User: The target is a bacterial acylphosphatase: MVIRRRVVISGLVQGVAFRWYTRSKARELGLLGWVRNLANGRVEATFEGEEQNVYKMIEWCRRGPSHSRVEDLKIYEESPTGEFSDFEIRHTGGTLW
The starting design is a 90-residue minibinder: GLAEVLRRLKTPEERFQLARVLLETFRRRHGDQLTPEDLRQVDRRIAFYRRLASNDPQLDQQLRQAAEEEMRRRRFRGVQDINNFVNDLI
Where do they meet?

Expert: The site centres on the target's Gly15–Ala17 loop and the helix after it. Binder Phe16 and Phe48 cover Val16, Tyr49 hydrogen-bonds to Gly15, and the binder's C-terminal end bonds to Ala17, Arg19, Asn37 and Thr92. All structures and binding effects here come from computation rather than experiment.

User: Each step changes the reference, the best design so far. What is expected from G1D/F48Y? Binder Gly1 has no steady contact, and Phe48 lies against target Val16.

Expert: Binding is likely impaired. The model cannot place this binder reliably. A hydroxyl may sit poorly beside nonpolar valine, though Asp1 could also contribute.

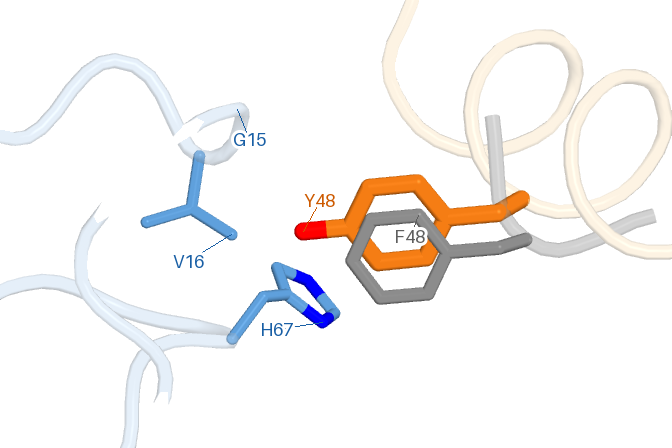
F48Y near target Gly15, Val16 and His67, with the old side chain gray, the new one orange and target residues blue. Each close-up shows one of several predicted models, with close polar atoms joined by dashes; the text goes by what most predictions agree on, which may be fewer bonds.

User: Would L89Q/I90Q strengthen the grip? Leu89 grazes target Arg19 and Trp20, while Ile90 rests on Gly15 and pairs its backbone with Ala17.

Expert: No, the predicted grip weakens. No dependable pose emerges. Two polar amides may be poor substitutes for hydrocarbon here, but their effects cannot be separated.

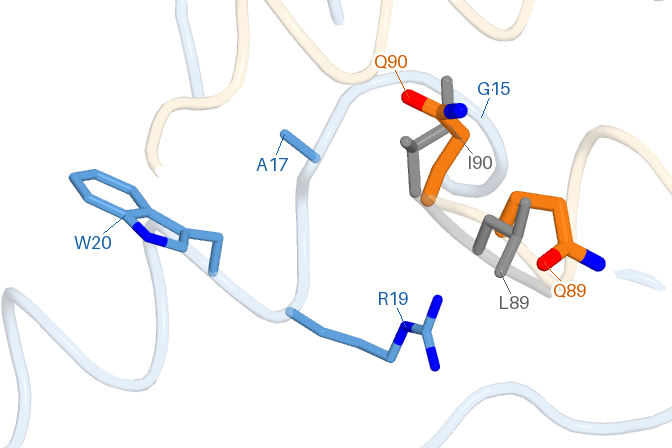
L89Q/I90Q with target Gly15, Ala17, Arg19 and Trp20.

User: Does L89D, replacing that same lightly touching leucine, reduce binding?

Expert: Yes, it is predicted to. The binding mode becomes uncertain. Although target Arg19 offers an opposite charge, aspartate is costly to shield from water and may unsettle the binder's last helix.

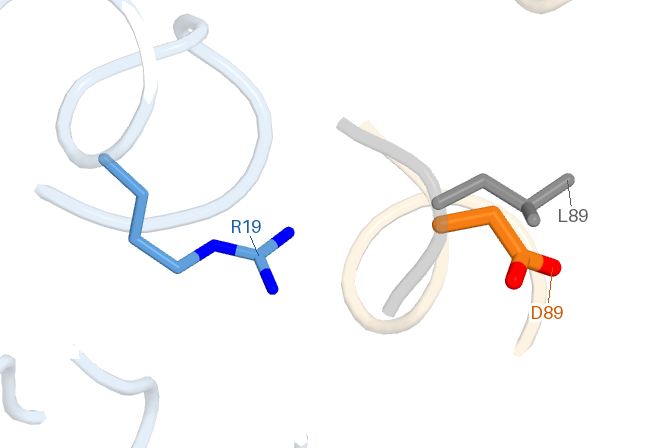
L89D beside target Arg19.

User: Rate L52Q for affinity. Leu52 leans on target His67.

Expert: Negative, most likely. The binder finds no convincing position. Leucine probably gives the histidine ring a nonpolar surface that glutamine cannot match.

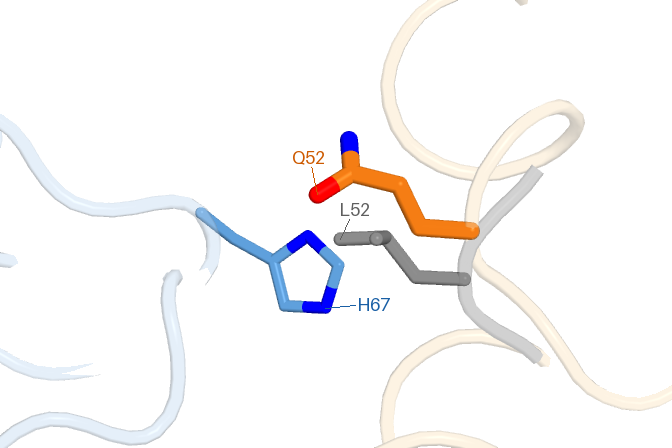
L52Q beside target His67.

User: Is I90M a stronger or weaker binder? It replaces the isoleucine at target Gly15 and Ala17.

Expert: Weaker, by prediction. Its placement is unresolved. Methionine is also hydrophobic, so its longer reach may be the trouble this close to the target's backbone.

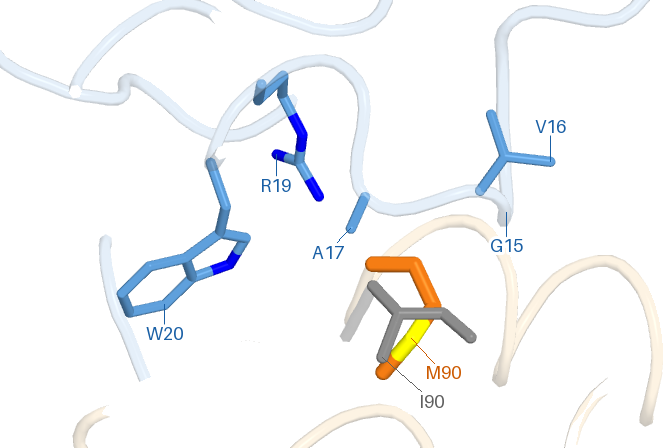
I90M with target Gly15, Val16, Ala17, Arg19 and Trp20.

User: Is Y49H a gain or a loss? Tyr49 hydrogen-bonds to the backbone of target Gly15.

Expert: A predicted loss. The complex takes no reliable shape. Histidine can form hydrogen bonds, but probably falls short of where tyrosine's hydroxyl reaches.

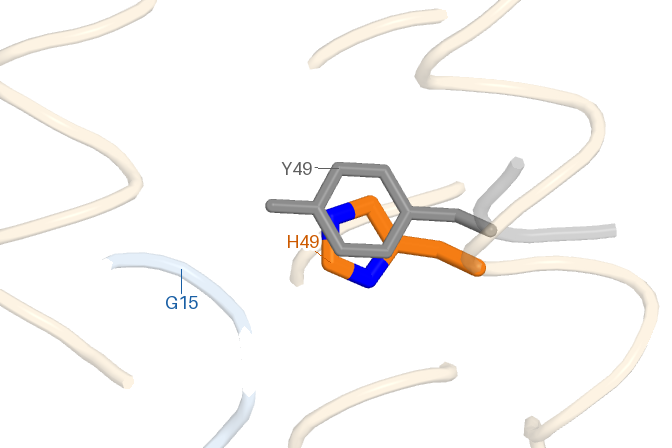
Y49H beside target Gly15.

User: What is expected from P12D/F48Y? Pro12 sits against target Tyr21, and Phe48 against Val16.

Expert: Binding is likely impaired. Again there is no trustworthy pose. Both variants with Tyr48 fare poorly, which casts suspicion on it, but trading proline's ring for a charge beside an aromatic could hurt too.

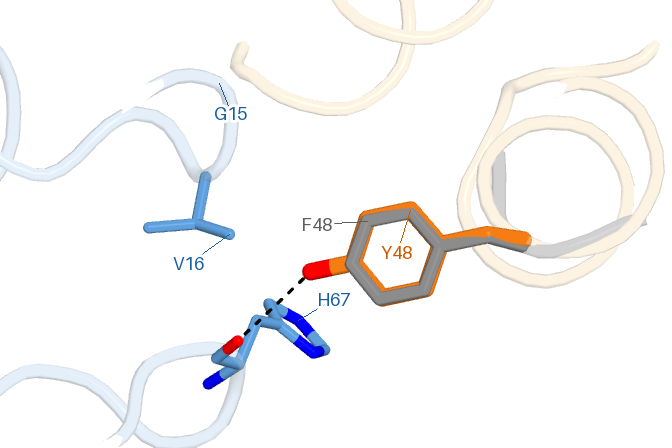
F48Y with target Gly15, Val16 and His67.

User: Would R15Q strengthen the grip? Binder Arg15 lies against target Trp20.

Expert: Yes, predicted binding strengthens greatly, and this becomes the reference. Gln15 only brushes Ala17 and Trp20, while binder Pro12 now meets Trp20 and Asn87 loses its backbone bond to Arg19. A shorter, neutral side chain may let the tryptophan settle against the proline.

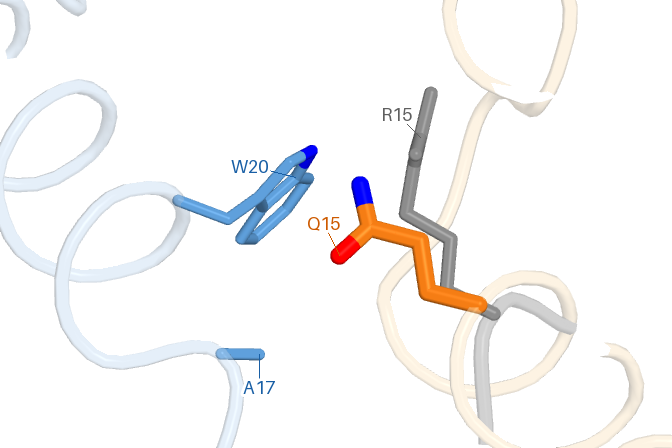
R15Q with target Ala17 and Trp20.

User: Does K10R/I90M reduce binding? Lys10 skims target Trp20, and Ile90 still holds Gly15 and Ala17.

Expert: Yes, the predicted drop is large. No clear pose survives. Met90 is already unfavorable alone on the starting design, making it the likelier cause, though Arg10 is not cleared.

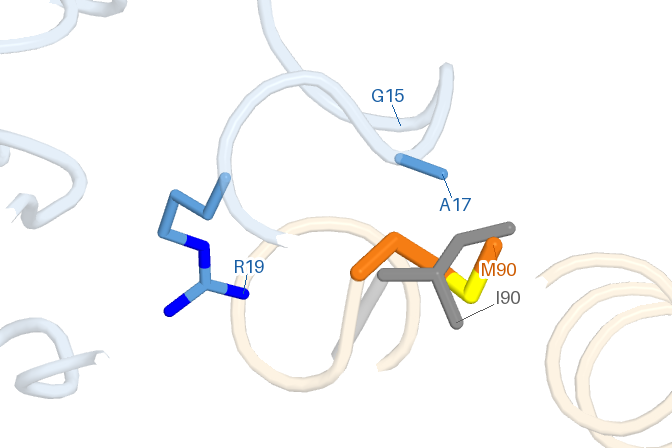
I90M with target Gly15, Ala17 and Arg19.

User: Rate L52R/N87D. Leu52 contacts target His67, while Asn87 rests on Gln14 and bonds to Asn37 through its backbone.

Expert: Strongly negative, most likely. Yet Arg52 keeps the His67 contact and adds a hydrogen bond, Asp87 keeps its partners, and binder Lys10 gains a backbone bond to Trp20. The contacts don't explain the drop; partly burying new charges might.

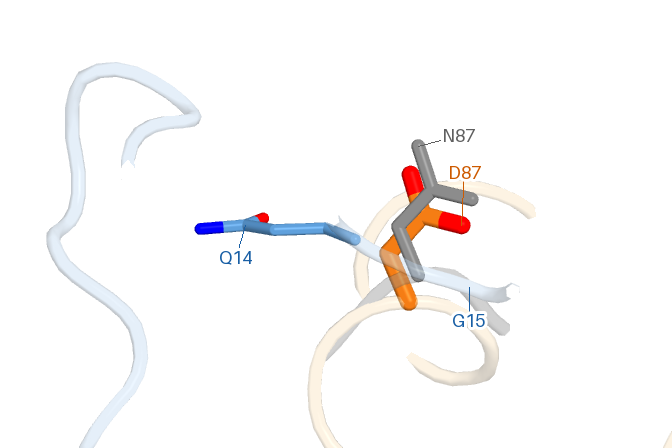
N87D with target Gln14 and Gly15.

User: Is P12Y/L89I stronger or weaker? Pro12 nestles against target Trp20 and Tyr21, and Leu89 just reaches Arg19.

Expert: Much weaker, by prediction. The binder cannot be placed with confidence. Tyrosine may crowd the two aromatic rings, and branched isoleucine may suit the last helix less well, but neither is tested alone.

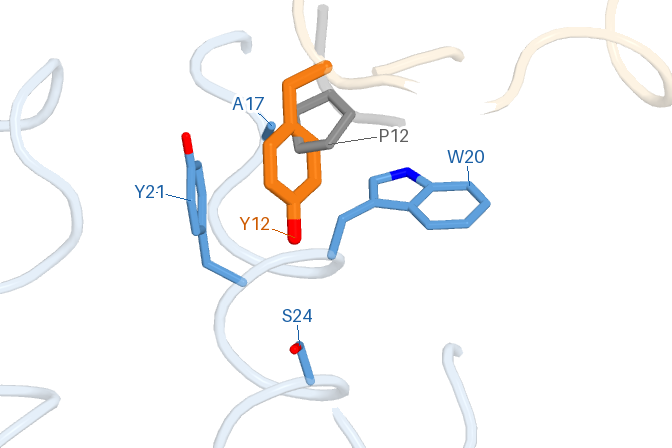
P12Y with target Ala17, Trp20, Tyr21 and Ser24.

User: Is I90A a gain or a loss? Ile90 touches target Gly15 and pairs with the Ala17 backbone.

Expert: A loss, as modelled. Ala90 keeps both interactions, binder Pro12 gains Ala17, and Asn87 regains its bond to Arg19. Those interactions evidently need no large side chain, but they leave the decline unexplained.

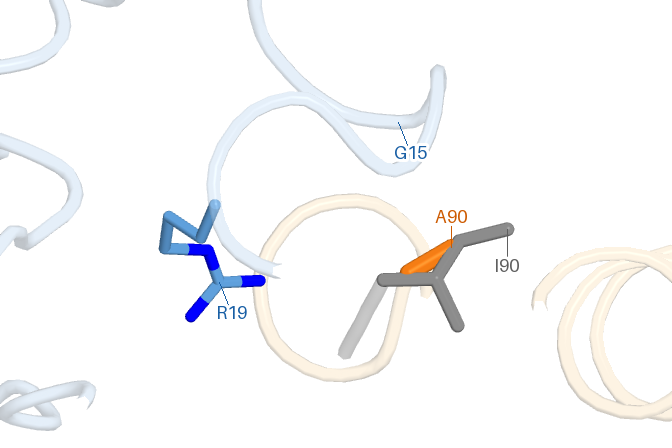
I90A with target Gly15 and Arg19.

User: What is expected from F16Y/R74Y? Phe16 covers target Val16, Ala17 and His67, while Arg74 has no lasting contact.

Expert: Binding is likely impaired. Tyr16 keeps Val16 and Ala17 and bonds to the Val16 backbone, but no longer meets His67. Tyr74 grazes target Trp97. The new bond may not repay burying a hydroxyl, though either change could be responsible.

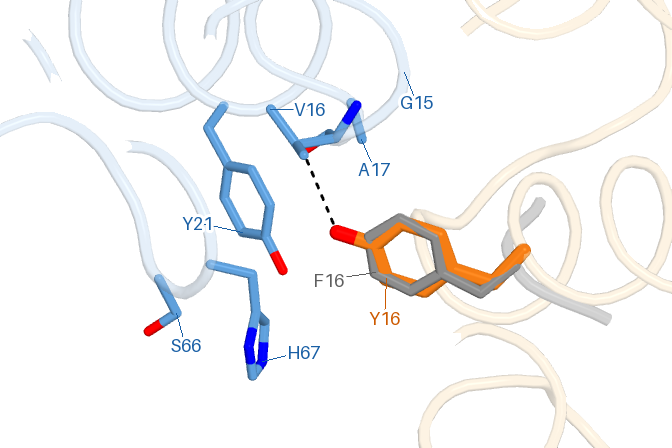
F16Y with target Gly15, Val16, Ala17, Tyr21, Ser66 and His67.

User: Would L89A strengthen the grip? Leu89 has only its faint contact with target Arg19.

Expert: No, the predicted grip weakens. Ala89 still brushes Arg19, binder Gln15 settles on Trp20, and Asp88 bonds to Trp97. The contacts give no clear reason; perhaps the lost bulk leaves an unfilled space.

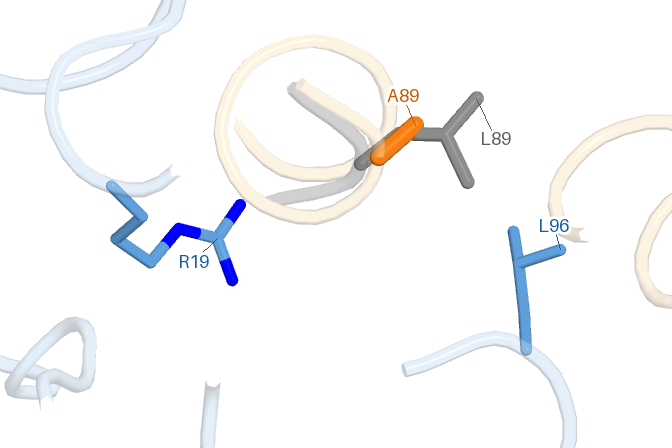
L89A with target Arg19 and Leu96.

User: Does L6H/L89A reduce binding? Leu6 has no steady target contact, and Leu89 lightly touches Arg19.

Expert: No, predicted binding increases, and both changes enter the reference. His6, Ala89, Leu2 and Leu18 all meet Trp97 at the target's C-terminus, and Leu2 also reaches Leu96. Since L89A alone is unfavorable, His6 makes the difference, though it may need Ala89. Plausibly alanine opens room for the tryptophan and histidine lines that space with a ring.

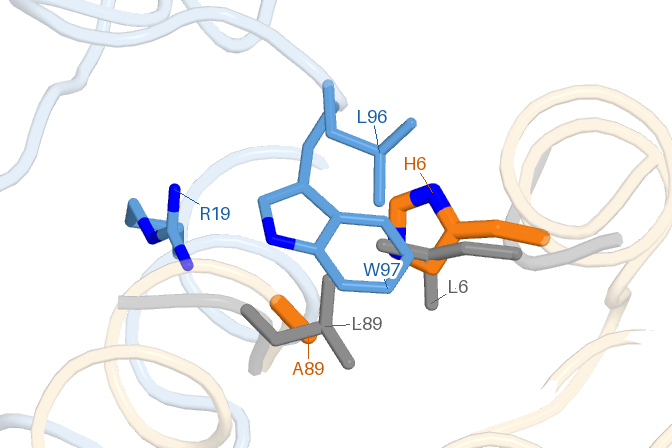
L6H/L89A with target Arg19, Leu96 and Trp97.

User: Rate L52Y/D88I. Leu52 rests on target His67, and Asp88 bonds to Arg19 through its backbone.

Expert: Negative, most likely. Tyr52 stays on His67, and Ile88 keeps the Arg19 bond while adding a bond and packing with Asn37. Binder His6 and Gln15 gain Trp20, and Asn87 pairs with Gly15. However, Leu2 loses Leu96, and Leu18 and Leu22 lose Trp97. A looser hold on the target's tail may outweigh the additions, with neither change singled out.

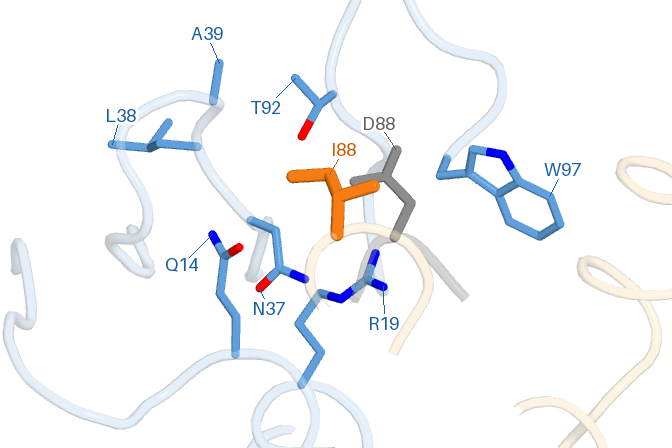
D88I with target Gln14, Arg19, Asn37, Thr92 and Trp97.

User: Is L22Y stronger or weaker? Binder Leu22 packs against target Trp97.

Expert: Much weaker, by prediction. Tyr22 makes no steady target contact, and binder Leu2, Ala3 and Glu70 all lose Leu96. The larger ring may distort the binder surface that receives the tail.

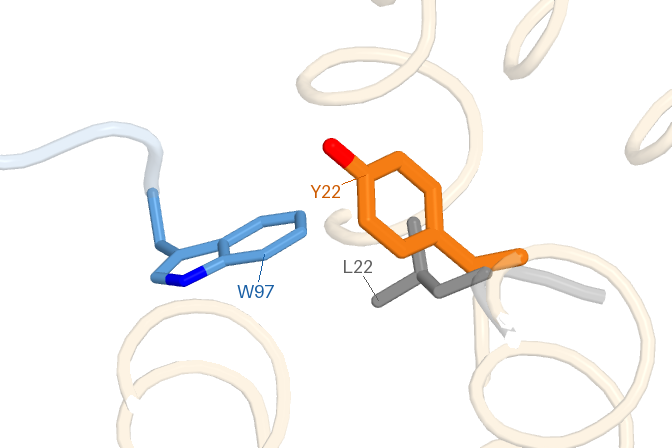
L22Y near target Trp97.

User: Is I90A a gain or a loss on this reference? Ile90 still touches target Gly15 and pairs with Ala17.

Expert: A predicted gain, so it is carried forward. Ala90 keeps both interactions, binder Asn87 bonds to Gln14, and Asp88 meets Leu96. Ala3 and Glu70 lose Leu96 and Leu22 loses Trp97, so those contacts appear dispensable. The same change is unfavorable before L6H/L89A, suggesting that a small residue pays off only once the target's tail is engaged.

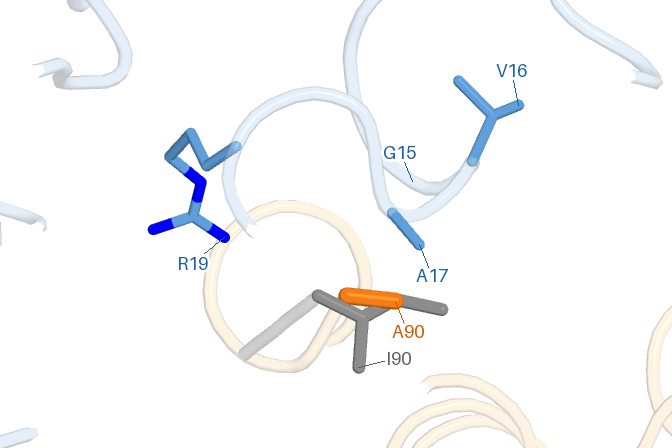
I90A with target Gly15, Val16, Ala17 and Arg19.

User: Which design is best overall?

Expert: The one carrying L6H/R15Q/L89A/I90A. It has a confidently modelled interface and is predicted to bind far better than the start: GLAEVHRRLKTPEEQFQLARVLLETFRRRHGDQLTPEDLRQVDRRIAFYRRLASNDPQLDQQLRQAAEEEMRRRRFRGVQDINNFVNDAA

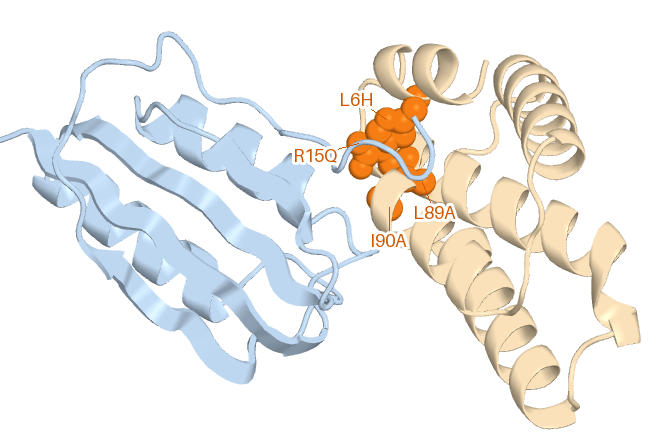
The final complex, with the target pale blue, the binder pale orange and side chains that differ from the start as orange spheres.

User: What does this target want from a binder?

Expert: The predictions favor hydrogen bonds along the target's exposed loop, surrounded by nonpolar packing. Binder Tyr49 reaches the Gly15 backbone, and the main chains of residues 87, 88 and 90 bond to Ala17, Arg19 and Asn37. Asn87 also bonds to Gln14, and Asp88 to Thr92 and Thr95. Phe16 covers Val16 and Ala17, while Phe48 and Leu52 end up against His67.

Beside target Trp20 and Tyr21, they favor compact Pro12, with neutral glutamine rather than arginine at 15. For the target's tail, they favor His6 together with Ala89, and only then Ala90. In that arrangement binder Leu2, Ala3, His6 and Asp88 surround Trp97, and Phe85 meets Leu96.

They disfavor methionine at 90, aspartate at 89, glutamine at 52, histidine at 49 and tyrosine at 22. Tyrosine at 12, 16, 48 or 52 and new charges at 12, 52 or 87 also look unfavorable, though these appear only alongside other changes. Extra contacts alone do not ensure better predicted binding, and a change's value can reverse with its neighbours.